# Designing a minibinder for a GntR-family protein

A phenylalanine on a strand is the lone aromatic residue at this binding site, which is otherwise built largely from helices. The target is a GntR C-terminal domain-containing protein from Actinomycetes, and the binder is a 68-residue minibinder. All structures and outcomes here are computed predictions, not laboratory measurements.

Target sequence: MSPTPVREAMLDLAKEGLVETVRNKGFRVKELSDRELDHLTEIRQLLEVPTAVKVIGVATEEDLARLRPWAQRIVDAARELDLISYIEHDREFHLELLSLTGNTELVSLVGELRARARLFGLNRLAETGELNASALEHVQMLDLISAGDRHGLERLMNAHIGHVRGTWAGTVPTPAPRRRTS

Starting binder: MDKRLERLAEKIKTATSPEEAGLYILEYLYLFSKDGGLISEEELDSLPPDIKEAIISYAESRRRRRRR

Computed backbone of the complex, before any changes:
């Protein structure tokens, strides 16, 4: 069987680890492992949560009013199960929020981390019915910032970022490694 | 559904970087597959021509990045 150009491209992507060859069946789109997701989630929490708390000290009510339509667009996308719009609006919301601190290097780094997790599991979140609740958390973030509620924001942001890990790691990874040594 | 695939195809076309395009391509392939992300040789051959070209371009961009 002669390879087609698209098949050759898929083989190249498999060499890069972006898809997997499946013998005699084709290719599988590679998912992040539970461990990789846990590590990304931890890094995102370490960077995003303290930075969001710093936004309380610098955000004006005009800044927050500008962000509320973005939060609403996330909510609307969740209601429509429009995962593509959800991802775009979620990214813009969080990066715009963090940008209020003026630390452009941090915003760039967080953007890269979020892009790596982008494909992970939003379909699963929609299937479990948790997408709408996660979307509403963006509105809650703005309310907590407006209220100056540092500890409330810390708790919400940690939980928010952890929903992605928890939903995809509804199979939390800590139990699995110990069984394989038998 | 075809509307989600149509929206992904538009995002692939308008992506501003190869990395962004690649992420949409992978999601497109996942949704196009009939078996949870497993894309058969027949499904690969049946992809729209513009999606096949996007996959080819993405693979080329990955090779250039690796050689850098």
């Amino acid at each position: 069987m002669s390879p087609t150009p698209v098949r050759e491209a898929m083989l190249d992507l498999a060499k890069e680890g972006l898809v997997e060859t499946v013998r005699n069946k084709g290719f599988r789109v590679k998912e992040l492992s539970d461990r990789e997701l846990d590590h990304l989630t931890e890094i995102r929490q370490l960077l995003e949560v303290p930075t969001a708390v710093k936004v309380i000290g610098v955000a004006t009510e005009e800044d927050l009013a500008r962000l509320r339509p973005w939060a609403q667009r996330i909510v609307d996308a969740a209601r429509e199960l429009d995962l593509i719009s959800y991802i775009e609006h979620d990214r813009e919301f969080h990066l715009e929020l963090l940008s209020l601190t003026g630390n452009t290097e941090l915003v760039s780094l967080v953007g890269e981390l979020r892009a790596r997790a982008r494909l992970f599991g939003l379909n699963r979140l929609a299937e479990t019915g948790e997408l709408n609740a996660s979307a509403l958390e963006h509105v809650q973030m703005l309310d907590l910032i407006s209220a100056g509620d540092r500890h409330g924001l810390e708790r919400l942001m940690n939980a928010h970022i952890g929903h992605v890990r928890g939903t995809w790691a509804g199979t939390v990874p800590t139990p699995a490694p110990r069984r394989r040594t038998s | 559904m075809d509307k989600r695939l149509e929206r992904l195809a538009e995002k692939i076309k308008t992506a501003t970087s190869p990395e962004e395009a690649g992420l949409y391509i992978l999601e497109y392939l996942y949704l196009f597959s009939k078996d949870g992300g497993l894309i058969s040789e027949e499904e690969l051959d049946s992809l729209p021509p513009d999606i096949k070209e996007a996959i080819i371009s993405y693979a080329e961009s990955r090779r250039r990045r690796r050689r850098r």

Each mutant is compared with the parent sequence, the best design so far, and succeeds it only by ranking higher. Replacements are always in the binder, and target residues are labelled as such. Because replacements come in groups, explanations of their individual effects are inferences.

## Mutant 1

What does Arg4Leu + Leu8Asn + Glu41Ala do?

Result: The ranking is essentially unchanged. Leu4 exchanges a hydrogen bond to target Asn123 for packing on target Ile84, which Asn8 now only grazes. Ala41 gives up the salt bridge to target Arg7, suggesting that this charge pair is dispensable.

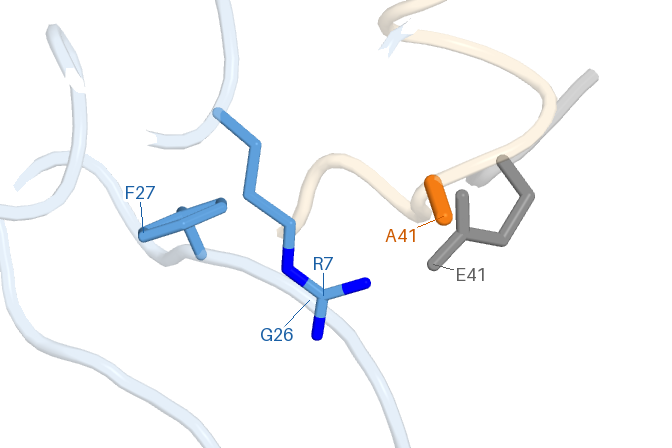
Glu41Ala near target Arg7, Gly26 and Phe27, with the old side chain gray, the new one orange and target residues blue. These views use one predicted model apiece and draw its polar contacts as dashes; only those that persist from model to model count as bonds in the text.

## Mutant 2

How does Leu8Phe + Leu38Ile + Glu41Ile fare?

Result: No real change in binding is predicted. Phe8 and Ile38 keep the partners of the leucines they replace. Ile41 trades the salt bridge for packing on target Arg7, Gly26 and Phe27, while binder Gly36 loses a backbone hydrogen bond to target Arg28.

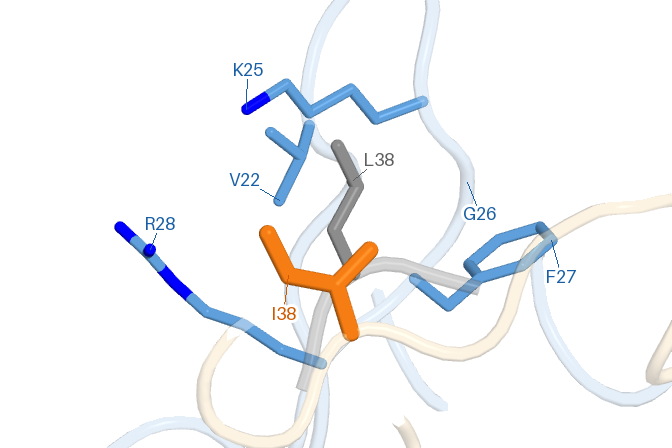
Leu38Ile beside target Val22, Lys25, Phe27 and Arg28.

## Mutant 3

What follows from Tyr24Lys + Gly37Trp + Ile55Tyr?

Result: It is far inferior by the score. The binder cannot be placed reliably, so its new contacts are unknown. In the parent sequence, Gly37 pairs its backbone with target Val29, and Ile55 rests on target Val6 and Met10. Large rings may crowd either spot.

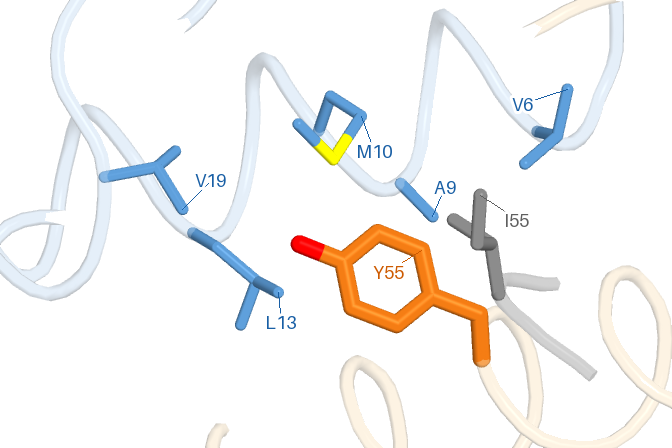
Ile55Tyr with target Val6, Ala9, Met10 and Leu13.

## Mutant 4

Where does Leu8Ile + Glu20Ala + Leu26Val rank?

Result: It ranks about level with the parent sequence. Ile8 stays on target Ile84, Ala20 removes a negative charge near target Glu88, and Val26 adds target Leu18 and Leu119 to its contact with target Val29. Losses in the binder's loop and fourth helix may offset these apparent gains.

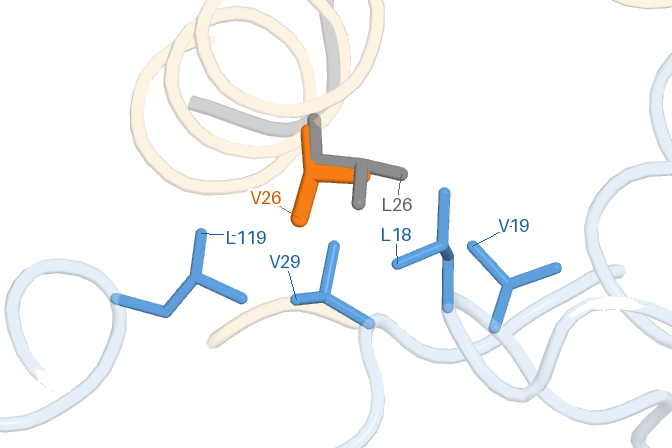
Leu26Val among target Leu18, Val19, Val29 and Leu119.

## Mutant 5

What is the effect of Leu23His + Glu27Trp + Ile39Tyr + Lys52Val?

Result: Predicted binding stays much the same. Trp27 spreads from target Leu119 onto Ile87 and Arg118, but His23 loosens the packing on target Ala115 and Arg118, so the two may cancel. Val52 still touches target Val6. Tyr39 retains the hydrogen bond to target Phe27, which uses only backbone atoms.

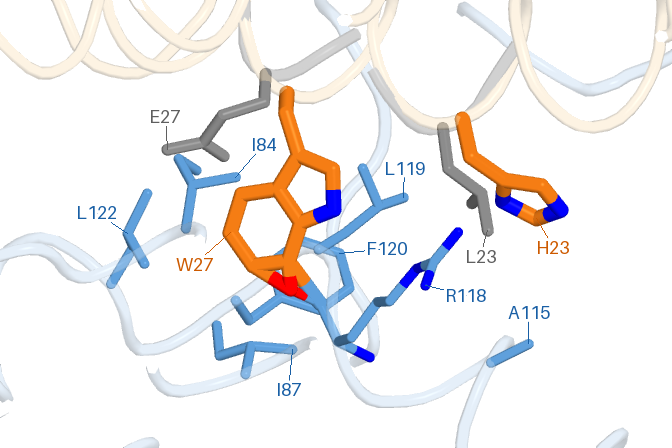
Glu27Trp and Leu23His facing target Ile87, Ala115, Arg118 and Leu119.

## Mutant 6

How does Tyr24Arg + Glu27Ala + Ile55Thr compare?

Result: The two are roughly tied by the score. Arg24, in the second helix, gains packing on target Ile84 and a salt bridge to target Glu88. Against that, the small Ala27 leaves target Leu119, and Thr55 keeps target Val6 but no longer reaches target Met10.

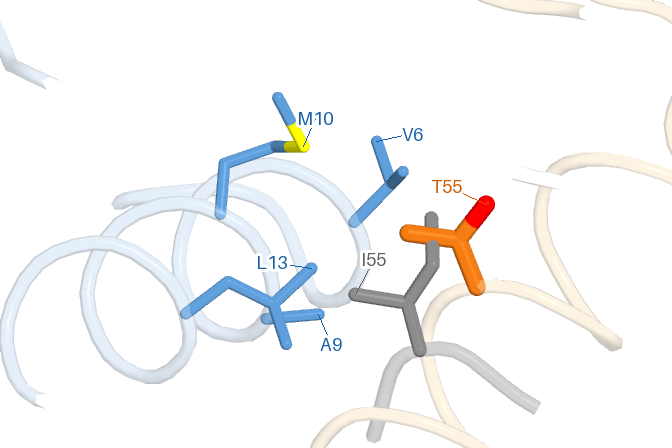
Ile55Thr near target Val6, Ala9, Met10 and Leu13.

## Mutant 7

What happens with Tyr24Val + Tyr30Trp + Leu38Ile?

Result: The ranking hardly moves. Val24 and Trp30 turn glancing contacts into packing on target Ile84 and Glu31, respectively. Ile38 loses target Val22, and hydrogen bonds to target Ser85 and Arg28 disappear elsewhere, perhaps balancing the gains.

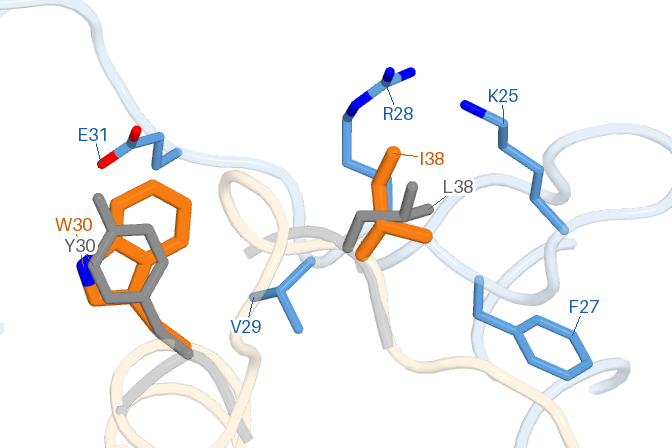
Leu38Ile and Tyr30Trp near target Lys25, Arg28 and Glu31, with the old binder overlaid on the new pose.

## Mutant 8

What does Glu27Met + Leu31Phe + Glu41Tyr do?

Result: It is predicted to strengthen binding and becomes the parent sequence. Met27, in the second helix, moves from target Leu119 to target Ile84, Ile87 and Leu122, a greasy patch that plausibly suits a flexible, uncharged side chain. Position 31 has no lasting target contact before or after.

Tyr41, in the third helix, lies against target Arg7 and the stretch from Asn24 to Phe27, and forms a backbone hydrogen bond with target Lys25. Its ring covers surface that the earlier alanine and isoleucine did not. Binder Asp45 takes over the salt bridge to target Arg7 and hydrogen-bonds to target Thr4.

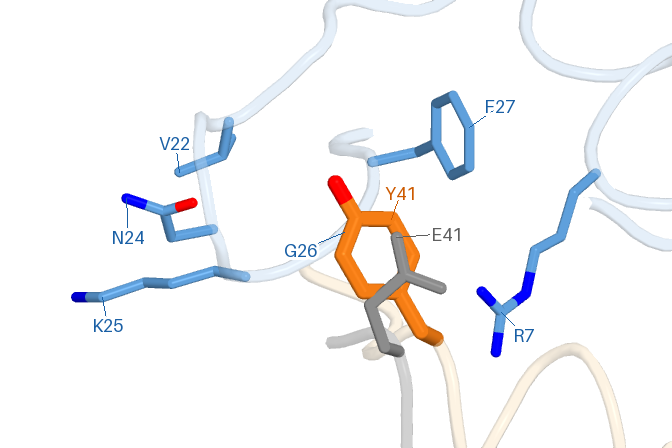
Glu41Tyr against target Arg7, Asn24, Lys25, Gly26 and Phe27.

## Mutant 9

How does Arg7Thr + Leu8Tyr + Tyr41Glu + Asp45Tyr fare?

Result: This mutant is expected to be a weaker binder. Thr7 loses the arginine's salt bridge to target Asp82, hydrogen bond to target Ser85 and packing on target Ile84, which Tyr8 also leaves. Glu41 restores its salt bridge but sacrifices the ring's broad contact. Tyr45 swaps polar bonds for packing on target Val6.

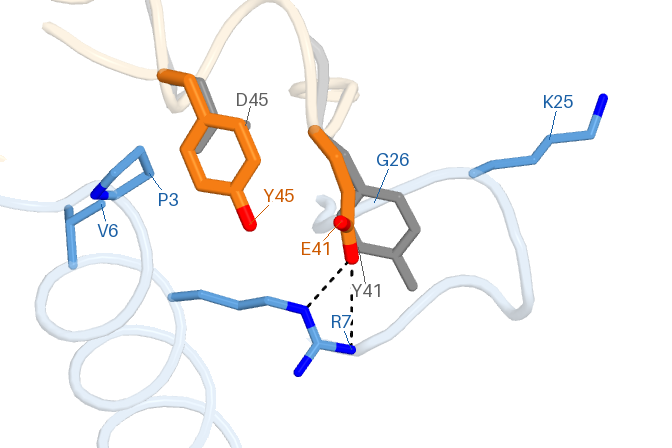
Tyr41Glu and Asp45Tyr near target Val6, Arg7 and Lys25, with the old binder overlaid on the new pose.

## Mutant 10

What follows from Leu23Asp + Asp45Glu + Tyr58Phe?

Result: It ranks lower. Asp23 forms a salt bridge with target Arg118, which may not repay the loss of nonpolar packing there. The longer Glu45 keeps the hydrogen bond to target Thr4 but drops the bridge to target Arg7. Phe58 sits on target Leu13 and Leu18, as tyrosine does.

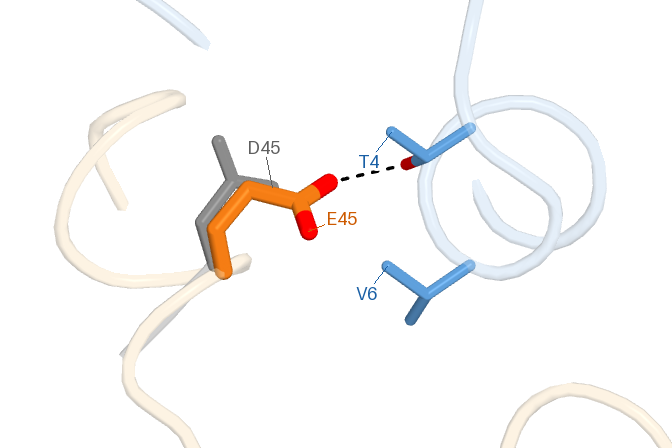
Asp45Glu near target Thr4 and Val6, with the old binder overlaid on the new pose.

## Mutant 11

What is the effect of Tyr30His + Leu44Trp + Asp45Phe?

Result: The combination is predicted to weaken binding. Leu44 nestles among target Val6, Arg7, Met10 and Phe27, whereas Trp44, possibly too bulky, keeps only the valine and phenylalanine. Phe45 touches target Pro3 but cannot make the aspartate's polar bonds. His30 loses the hydrogen bond to target Asn123.

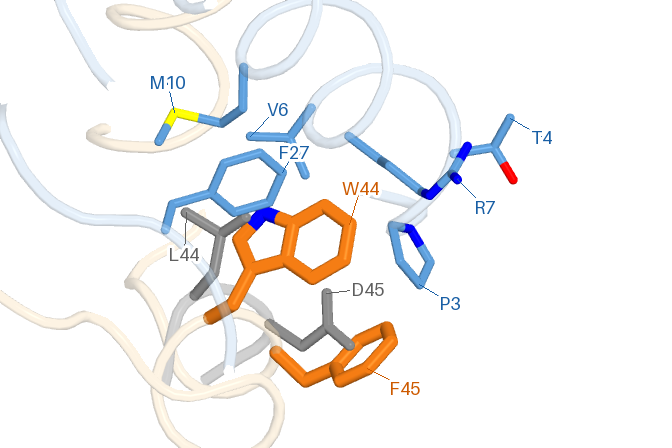
Leu44Trp and Asp45Phe with target Pro3, Val6, Arg7, Met10 and Phe27.

## Mutant 12

Where does Arg4Gln + Tyr41Glu + Tyr58Phe + Arg62Val rank?

Result: It is inferior by the score. Gln4 and Phe58 preserve their contacts, which points toward the other replacements. Glu41 again trades broad packing and a backbone hydrogen bond for a salt bridge to target Arg7. Val62 loses both the bridge to target Glu16 and the packing on target Leu18.

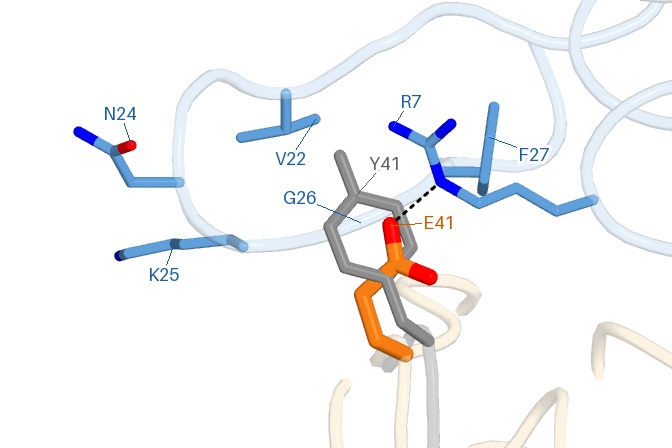
Tyr41Glu beside target Arg7, Asn24, Lys25 and Phe27.

## Mutant 13

What happens with Leu23Ile + Leu26Ala + Gly36Pro + Arg66Glu?

Result: It is predicted to bind more tightly and is carried forward. Where leucine touches target Arg118, the branched Ile23 also reaches target Ile87, Ala115 and Leu119. Ala26 shifts from target Leu119 to Val29, perhaps letting the second helix settle differently. Pro36 makes no lasting contact.

Glu66 replaces a salt bridge to target Glu16 with a like-charge approach. That is normally unfavorable, so it may be a cost the other replacements absorb.

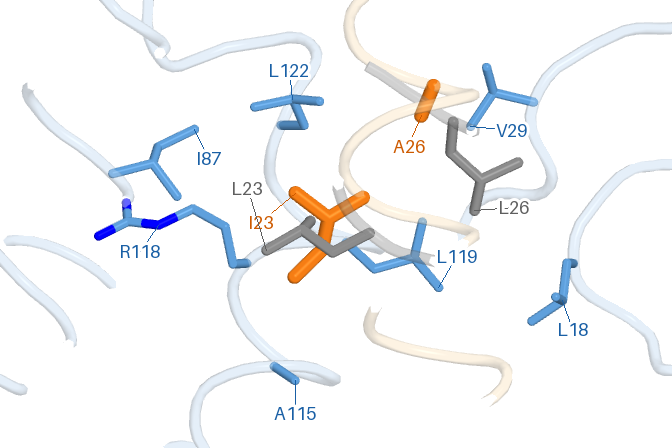
Leu23Ile and Leu26Ala facing target Val29, Ile87, Ala115, Arg118 and Leu119.

## Mutant 14

How does Ile23Asp + Phe32Tyr + Ser33Leu compare?

Result: It ranks far lower. Asp23 loses the isoleucine's packing and only brushes target Arg91 and Ala115. Positions 32 and 33 stay off the target, so the likeliest cause is a charge on a largely nonpolar patch, although effects on the binder's fold are possible.

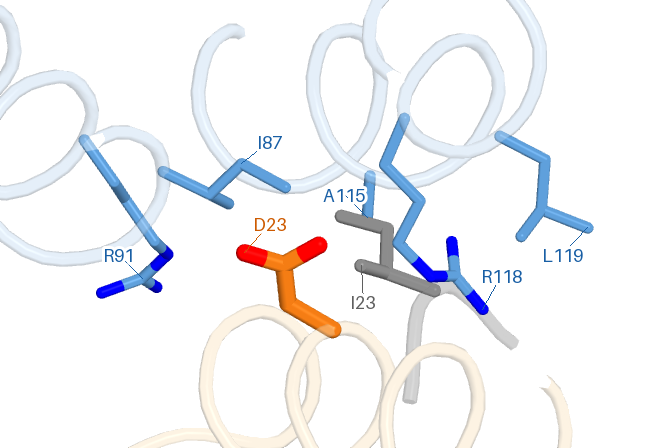
Ile23Asp near target Ile87, Arg91, Ala115, Arg118 and Leu119.

## Mutant 15

What does Arg7Lys + Ala26Leu + Asp45Glu + Glu66Arg do?

Result: The mutant is predicted to bind more weakly. Lys7 keeps the charge yet loses target Asp82, Ile84 and Ser85, suggesting that arginine's forked head matters. Leu26 only skims target Val29, and binder Ile23 slips off target Arg118 and Leu119. Glu45 still bonds to target Thr4, while Arg66 removes the like-charge pairing without regaining a salt bridge.

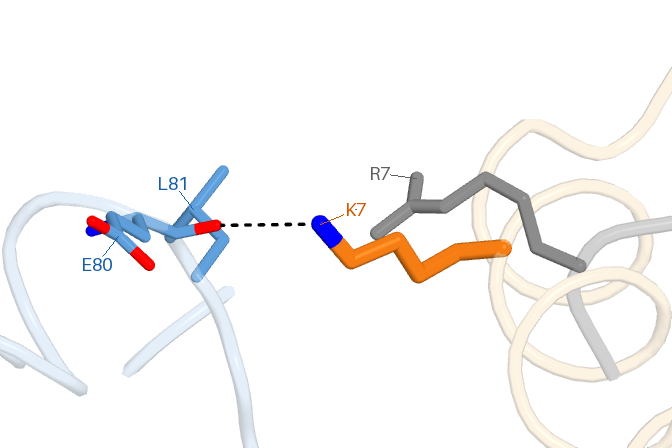
Arg7Lys with target Glu80 and Leu81, the old binder overlaid on the new pose.

## Mutant 16

What follows from Thr16Ser + Met27Glu + Arg62Val?

Result: It is expected to be a much weaker binder. Glu27 abandons target Leu83, Ile84, Ile87 and Leu122 for target Leu119 and a salt bridge with target Arg91, apparently a poor exchange. Val62 gains nonpolar contacts but forfeits the bridge to target Glu16. Position 16 remains away from the target.

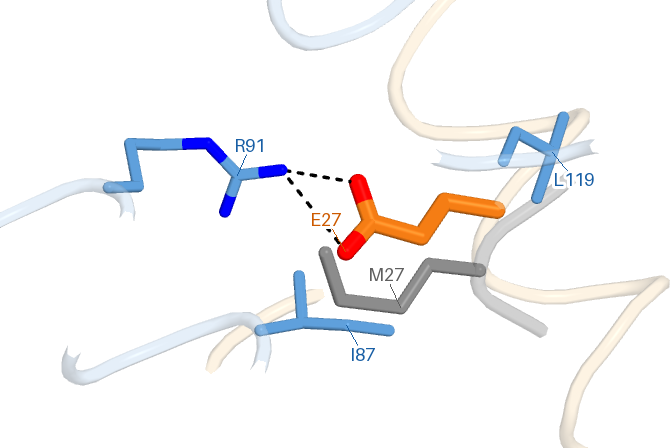
Met27Glu near target Ile87, Arg91 and Leu119, with the old binder overlaid on the new pose.

## Mutant 17

How does Pro18Met + Ile23Val + Arg63Lys fare?

Result: It is superior by the score and becomes the parent sequence. Met18 gives up the proline's contact with target Glu16, and the smaller Val23 keeps only target Ala115 and Arg118. Lys63 preserves the salt bridge to target Asp12 and adds packing there, while binder Glu20 comes to rest on target Arg91. These mixed changes do not clearly explain the gain.

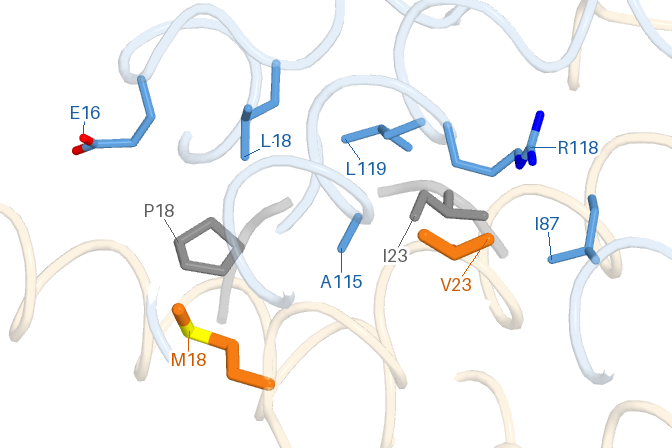
Ile23Val and Pro18Met with target Glu16, Leu18, Ala115 and Arg118.

## Mutant 18

What is the effect of Glu20Lys + Met27Pro + Leu44Ile + Ile56Leu?

Result: It is predicted to weaken binding greatly. Pro27 leaves the methionine's hydrophobic patch for target Leu119 and may distort the second helix. Lys20 switches its salt bridge from target Arg91 to Glu92. Even the swaps between isomers cost packing: Ile44 loses target Arg7, and Leu56 loses target Val6 and Ala9.

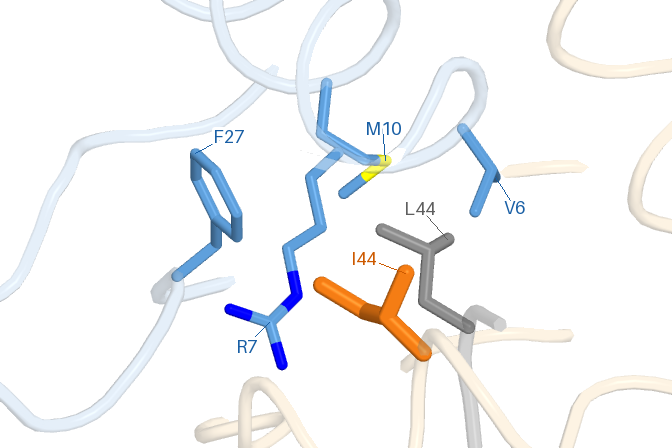
Leu44Ile among target Val6, Arg7, Met10 and Phe27.

## The best design

Mutant 17, which also carries the replacements of mutants 8 and 13, is the best overall. It ranks far higher than the starting binder, and its interface is predicted with confidence.

Final binder: MDKRLERLAEKIKTATSMEEAGVYIAMYLYFFSKDPGLISYEELDSLPPDIKEAIISYAESRKRRERR

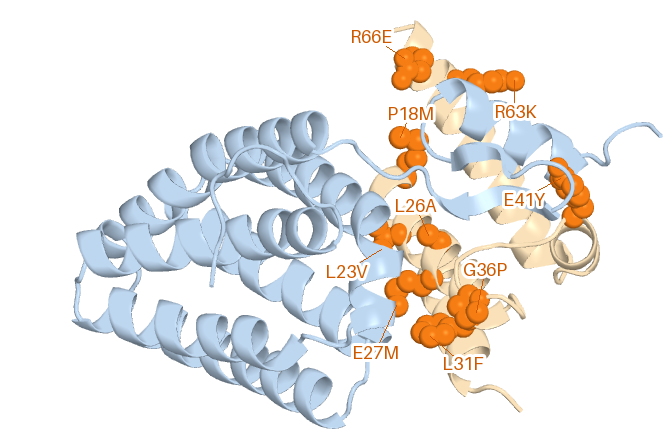
The final complex, with the target pale blue, the binder pale orange and side chains that differ from the start as orange spheres.

## What this target wants

Around target Phe27 and Arg7, the predictions favor tyrosine at binder position 41, leucine at 44 and the short, acidic aspartate at 45, with the backbone of position 39 paired to the target strand.

On the target's helical patch, they favor methionine at binder position 27 against target Leu83, Ile84, Ile87 and Leu122. Position 23 suits valine or isoleucine against target Ala115 and Arg118, accompanied by a small alanine at 26. Arginine at position 7 reaches target Asp82 and Ser85.

The binder's fourth helix covers target Val6, Ala9, Met10, Leu13 and Leu18 with Ile55, Ile56, Tyr58, Ala59 and Arg62, while binder Lys63 pairs with target Asp12.

The predictions disfavor acids at binder positions 23 and 27, even when they form salt bridges, as well as proline at 27, glutamate at 41 and valine at 62. Every mutant altering position 7, 44 or 45 ranks lower, and paired large rings at 37 and 55 are suspect. No replacement is tested alone, so these preferences rest on groups of changes.